How does a protein grip a surface where acidic loops lie beside aromatic rings and short stretches of helix? Charged and polar groups are comfortable in water, so a binder that covers them must offer replacement partners while also fitting the nonpolar patches between them. That is the problem this site on an isochorismatase-like domain-containing protein poses to a nanobody.

Target sequence: MGYGLMLVDVQRNMLDGETAIEGAAAFRDTMSGLLERAREARIPIVHVQNDGDPGDPDEPGTPGWEFVFRPLPGEPVVRKDVTNTFESNPALADVLHAMGVSTLIVAGLQSEYCIQATALGALERGFDVIVPADGHATYDDAEPAAEISERVAIELAAEGVTIVDLVELRFD

Starting nanobody: QLQLVESGGGLVQAGGSMRLSCAASRNVDSYRVGWHRQAPGKQRELVAKISYRWTNYADSVKGRFTISRDNTKNTVYLQMNSLKVEDTAVYYCAADRPYRRTVYWGQGTQVTVSS

Predicted structure:
């Protein structure tokens, strides 16, 4: 069974400084641990970088656009400017399948936007999909961030995405 | 830059229906998109908002207005039913992103509800 990890939009604008999410330090630690586990297991890792509009904190070339965690050699980087990573990268599913990936772990930000859209996009393209329950986060809006993330997980599970806590996640 | 163009406004009799359209210059699935209105002598107020798949409404329009999105046309709609004279206003489409300061606005479209 071939696992791959997609780290979606884990960029400085959402985890550092005045535009950071609530609980950014804890989420950064969680993503660091997940990334380390994936590297130790030698599964394919894709880093997804969102390109914001001019003037946005994630405008390409700004500090906020940069990844929190530097991709290593052999870890592909893909870019997007819509929520679904696979829409911006039509060949990505074929590339991942050629790398032996059949199950995608999708983690990162934001729960109700890029995570939800990319997870559903992966399902549509024939992957088994895992979204760790504690592997995605977002901002407060009309509801607290935690409630938004929980609702997204429930909606993804209803669509056939596997939701598990990171401590229960296995790459073997 | 994101550009928003409203259409669909005009004159309608009380009790009638009307649909407003907000055409965006690009995909807005990562934006919070809202309809605001400003009646003569009043402050601009939020009427309806859609954030990806989530909707919110002002109490004054709940049950009568529906906001929806068609991403294939980059368009957000406001369906207005059971219109009242007090719904008369200029209606504006607005879009922003969470954590962003910039708000993009359309030019507005007049809705006039006559008795």

Residues are numbered sequentially along each chain, not by an antibody scheme. All structures and binding effects here come from computation rather than measurement.

The nanobody starts with all three binding loops engaged. CDR1 meets target D53, D81 to T83 and D141; CDR2 lies against target Y113, Q116, I148 and R151; and CDR3 reaches target D56, P57 and Y139. Each candidate adds a mutation to the template, the best design so far, and is compared with it.

What happens when Y52L puts leucine in place of a CDR2 tyrosine?

Prediction: Computed binding goes down. Binder Y52 rests against target Y113 and Q116, whereas the leucine candidate cannot be placed on the target with confidence. Leucine is hydrophobic, but its branched shape may suit this surface less well than a flat ring.

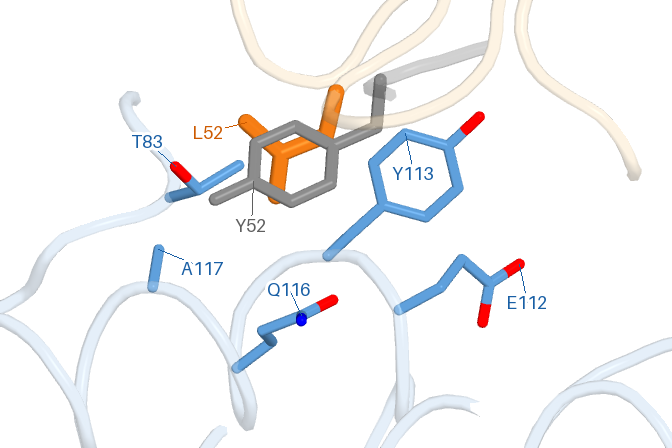
Y52L near target Y113 and Q116, with the old side chain gray, the new one orange and target residues blue. In every panel, a dashed line is a polar contact in that particular model; some don't hold up in repeat predictions, and the text doesn't count them.

Can CDR1 trade a charge for a hydrophobic side chain through R32I?

Prediction: The mutation is predicted to be deleterious. Binder R32 forms a salt bridge with target D141, which isoleucine cannot do. No reliable complex emerges, so the lost charge pairing is a plausible cause rather than a demonstrated one.

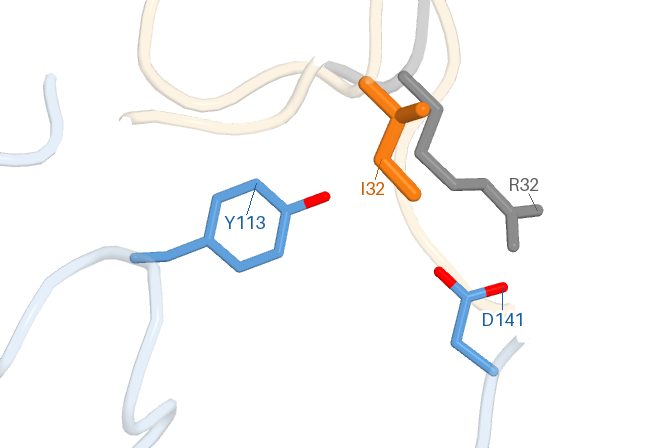
R32I with target Y113 and D141.

How does S51F, which adds an aromatic ring to CDR2, fare?

Prediction: This candidate is less likely to bind, by the model. Binder S51 only grazes target Y113, and with phenylalanine the binding arrangement becomes uncertain. A light contact need not mean spare room, and the ring may be too large.

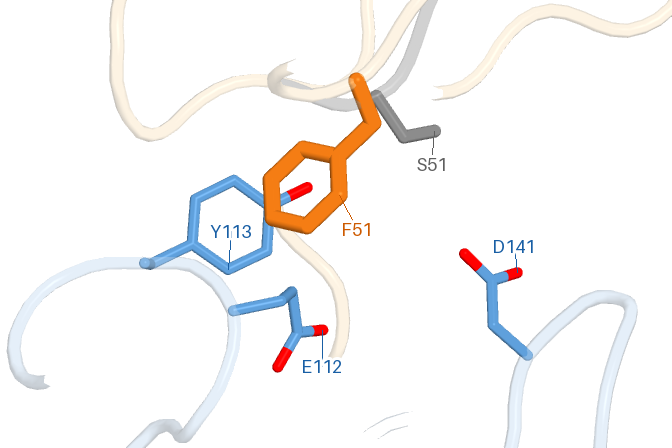
S51F laid onto the template's pose, near target E112, Y113 and D141.

What about exchanging one CDR2 aromatic for another with W54Y?

Prediction: The change is predicted to be neutral, and the template keeps W54. The tryptophan packs against target I148 and R151. Tyrosine retains R151 and hydrogen-bonds to target Q116 and E155, while binder R97 gains a salt bridge to target D53. The new polar contacts may roughly repay the lost hydrophobic packing.

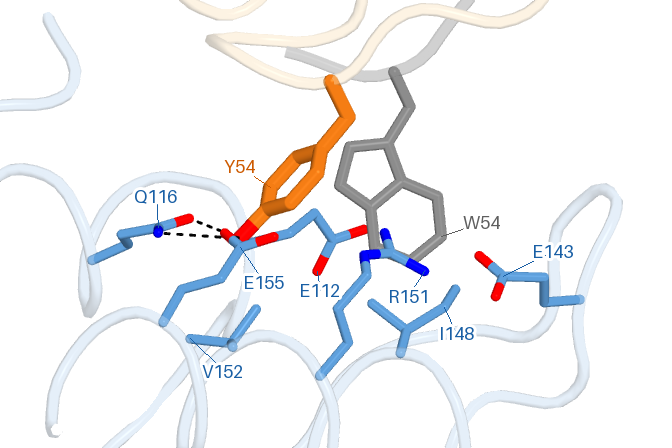
W54Y among target Q116, I148, R151 and E155.

Does a polar amide, introduced by Y52Q, suit CDR2?

Prediction: Computed binding falls. The tyrosine's packing on target Y113 and Q116 gives way to a complex too uncertain to interpret. Glutamine and leucine differ in polarity yet both lose ground, suggesting that shape matters here.

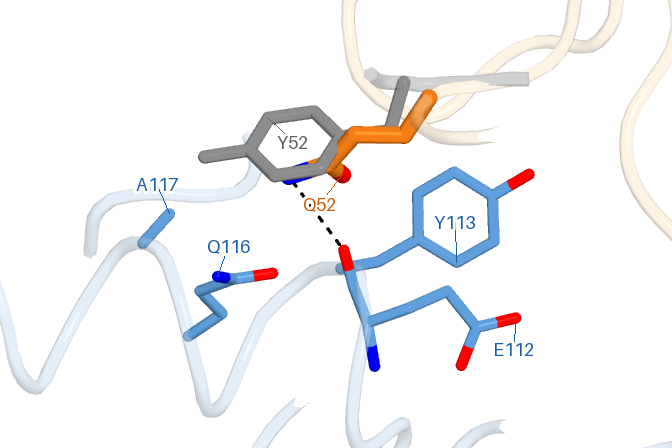
Y52Q beside target E112, Y113, Q116 and A117.

What follows when S30Y enlarges a small CDR1 residue?

Prediction: Computed binding goes up sharply, and this candidate becomes the template. Binder S30 scarcely reaches target T83 and Y113. Tyrosine nestles among target N50, T83, Y113 and C114 and hydrogen-bonds to Q110. Elsewhere, binder S51 gains a hydrogen bond to target Y113, and binder P98 meets target Y139. The ring appears to fill a vacant pocket while bringing its hydroxyl to a polar partner.

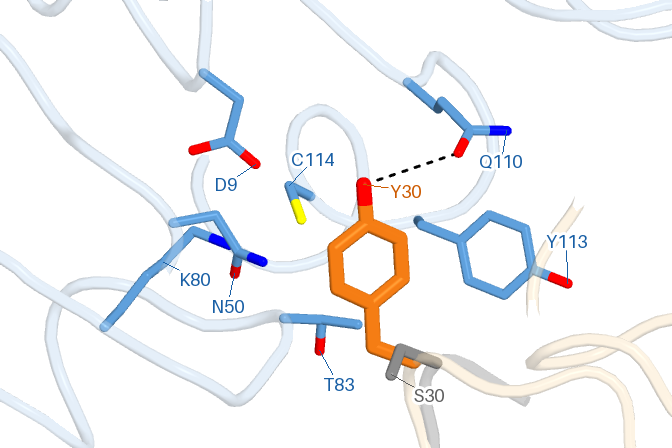
S30Y among target N50, T83, Q110, Y113 and C114.

With Y30 in place, what does R97Y do in CDR3?

Prediction: It is predicted to be strongly deleterious. Binder R97 forms salt bridges with target D56 and D58. Tyrosine packs along target D56 to D58 and hydrogen-bonds to N50 and D58, but carries no charge. Other contacts shift too, and binder Y30 loses its bond to target Q110. The added packing probably cannot replace a positive charge against this acidic loop.

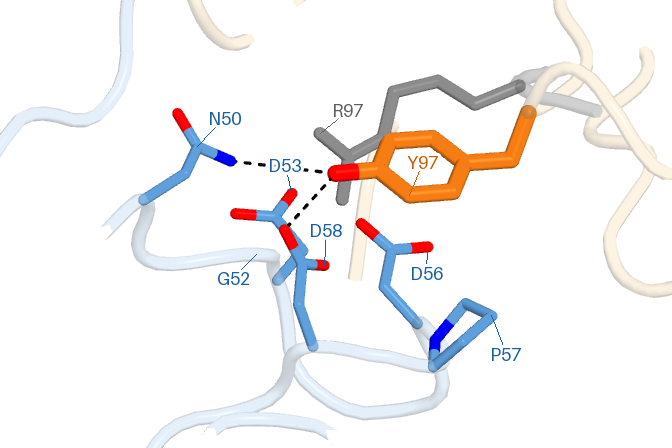
R97Y with target N50, D56, P57 and D58.

How does the template respond to an aliphatic side chain in CDR2, with S51L?

Prediction: The candidate is far less likely to bind, by the model. Binder S51 now packs against target Y113 and hydrogen-bonds to it, while the leucine version finds no convincing pose. Leucine removes the hydroxyl and, like phenylalanine, adds bulk, so crowding could explain both results.

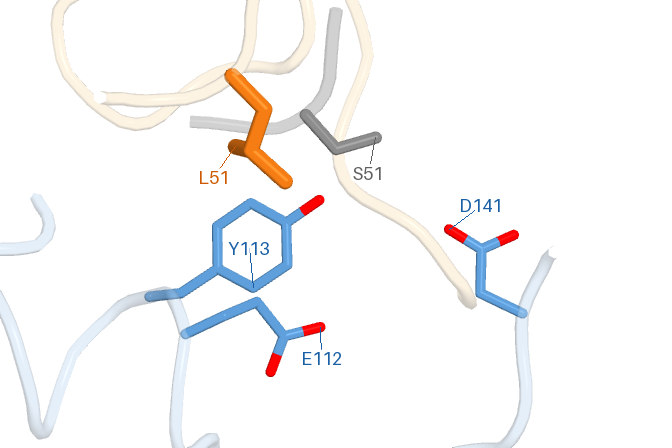
S51L near target E112, Y113 and D141.

Could tyrosine stand in for arginine at the start of CDR1, as in R26Y?

Prediction: Computed binding drops. Binder R26 makes salt bridges with target D53 and D81 and a hydrogen bond to the D81 backbone, whereas tyrosine merely brushes D53. Hydrogen bonds from binder D29 to the target T83 backbone and from binder Y30 to target Q110 also disappear. The arginine may help hold the whole loop in position.

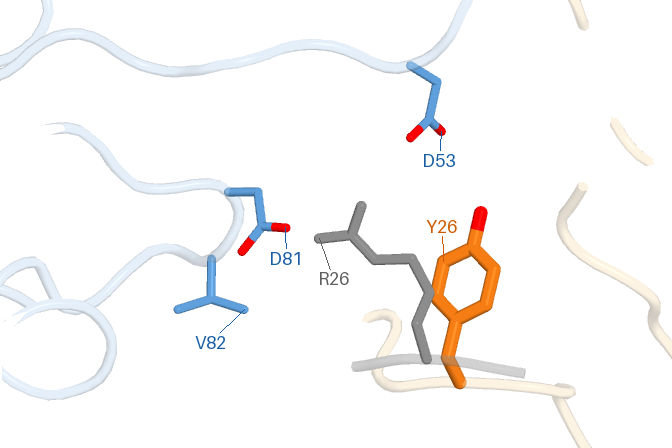
R26Y beside target D53, D81 and V82.

What is the effect of Y30F, which keeps the CDR1 ring and removes its hydroxyl?

Prediction: A large fall in computed binding follows. Phenylalanine still touches target N50, T83 and C114, but it lacks the Q110 hydrogen bond and contacts D81 and V82 instead of Y113. Binder S51 also loses its bond to target Y113. The hydroxyl seems to anchor the ring in its preferred place.

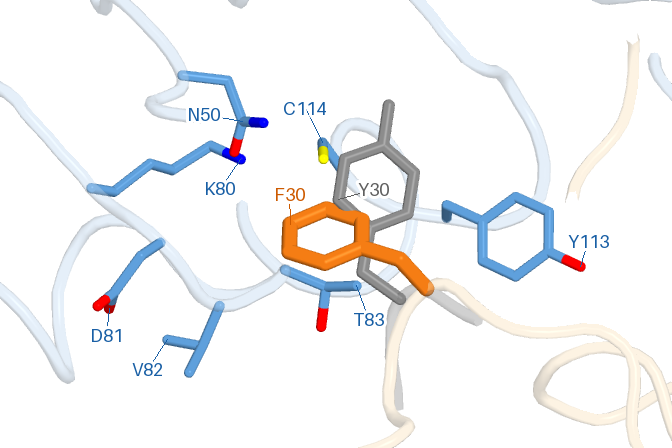
Y30F among target N50, D81, V82, T83 and C114.

Would a carboxylate serve at the same position, through Y30E?

Prediction: This mutation is predicted to be highly deleterious. No dependable complex replaces the one built around tyrosine. Glutamate can accept hydrogen bonds, but it has no ring and brings negative charge to an acidic site. Taken with serine and phenylalanine, it suggests that the pocket needs ring and hydroxyl together.

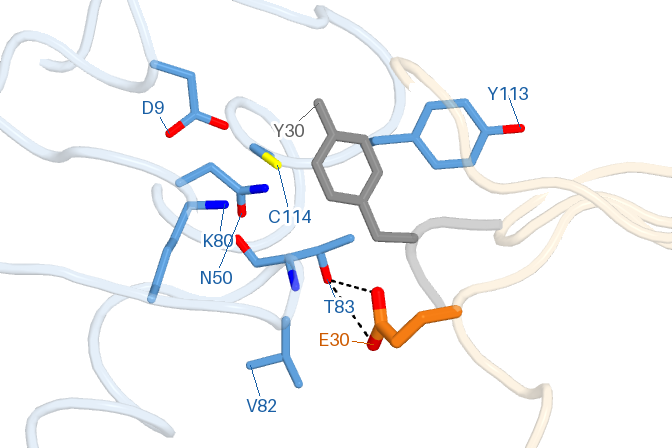
Y30E with target D9, N50, K80, T83 and Y113.

What happens when R100S shortens a charged CDR3 residue?

Prediction: The mutation is predicted to be beneficial and joins Y30 in the template. In the preceding template, binder R100 only packs against target D56, without the salt bridge it had at the start. Serine hydrogen-bonds to D56 instead. Binder R97 trades target D58 for D53, binder P98 moves from target Y139 to Y113, and binder Y99 leaves target T19 and bonds to N50. A smaller residue may let CDR3 settle more comfortably.

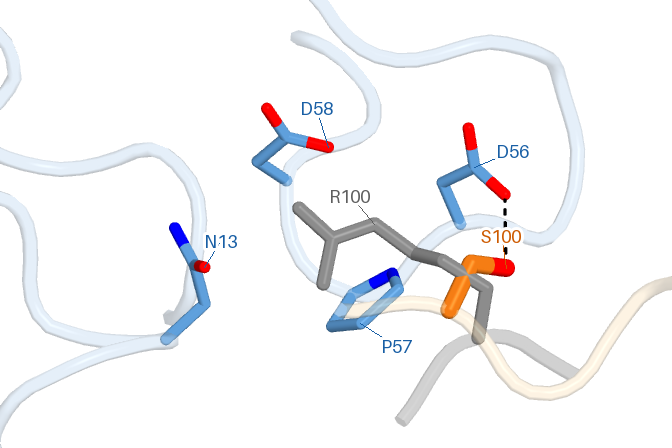
R100S near target D56, P57 and D58.

How does CDR1 take D29Y, which replaces an acid with an aromatic ring?

Prediction: Computed binding goes down steeply. Binder D29 packs against target T83 and hydrogen-bonds to both its side chain and backbone, despite lying near the like charge of target E87. With tyrosine, the pose is unresolved. Those bonds may be worth more than relief from the repulsion.

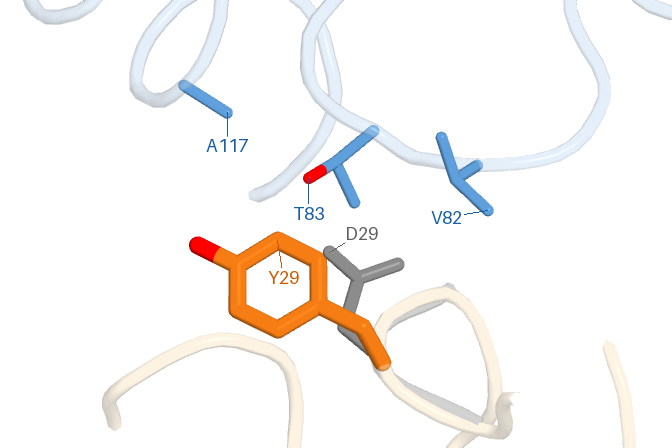
D29Y laid onto the template's pose, near target V82, T83 and A117.

And D29V, which places a compact nonpolar residue there?

Prediction: By the model, this candidate is much less likely to bind. Its placement is also uncertain. Valine is close to aspartate in size but its side chain cannot hydrogen-bond to target T83, so lost polar contacts explain both substitutions better than bulk alone.

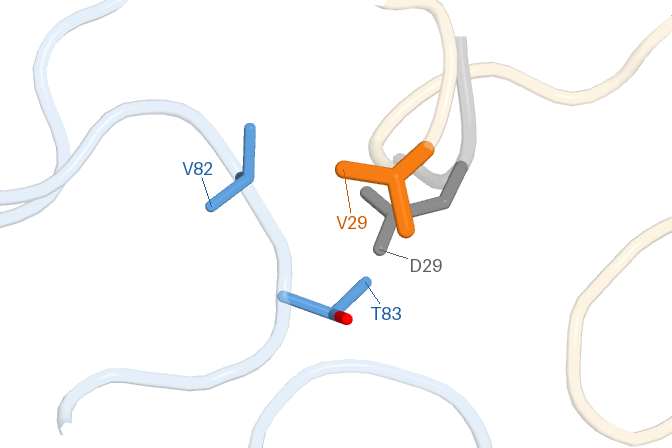
D29V beside target V82 and T83.

What does Y52S do by putting a small hydroxyl-bearing residue in CDR2?

Prediction: Computed binding rises, and the mutation is carried forward. Binder Y52 lies against target T83, Y113, Q116 and A117. Serine sits against target E112 and Y113, hydrogen-bonding to the E112 backbone and, through its own backbone, to Y113. Binder W54 gains packing and a hydrogen bond with target E155, although binder S51 loses target Y113 and binder R26 loses its salt bridge to target D81. Serine may allow a close approach that the longer leucine and glutamine do not, though those were tried on an earlier template.

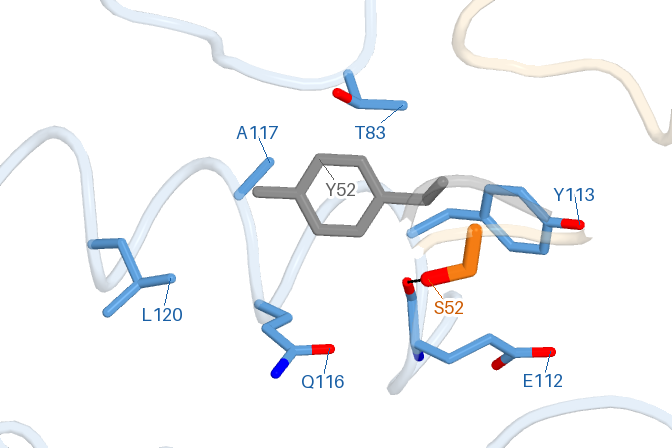
Y52S among target T83, E112, Y113, Q116 and A117.

The best design overall combines S30Y, R100S and Y52S. It is predicted to be far more likely to bind than the starting nanobody, and its interface is modelled with confidence.

Final nanobody: QLQLVESGGGLVQAGGSMRLSCAASRNVDYYRVGWHRQAPGKQRELVAKISSRWTNYADSVKGRFTISRDNTKNTVYLQMNSLKVEDTAVYYCAADRPYSRTVYWGQGTQVTVSS

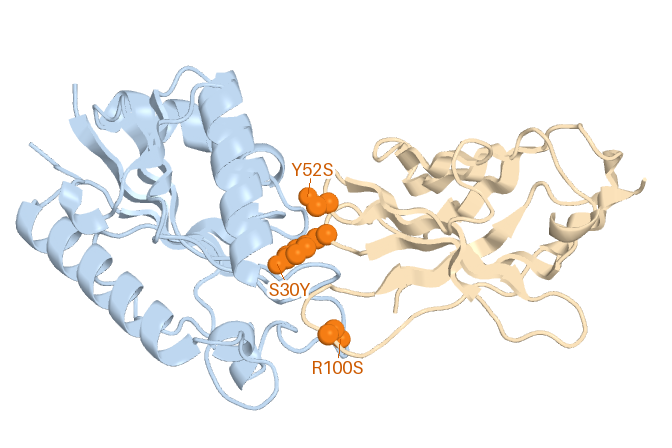
The final complex, with the target pale blue, the binder pale orange and the side chains from S30Y, Y52S and R100S as orange spheres.

What, then, does this target want? The predictions favor tyrosine at binder position 30, with its ring among target N50, T83, Y113 and C114 and its hydroxyl at Q110. Around it, they favor binder D29 bonded to target T83, and arginines at binder positions 26, 32 and 97 paired with target D53, D141 and D56. Binder position 54 accepts tryptophan or tyrosine against the helix bearing target R151, while small serines are preferred at binder positions 51, 52 and 100. Binder P98 and Y99 also line the interface, but their preferences are untested.

The predictions argue against removing those paired arginines, stripping the ring or hydroxyl from binder Y30, making binder position 29 hydrophobic, enlarging 51, or placing leucine or glutamine at 52. Even on this acidic surface, positive charge appears to help only where it reaches a partner.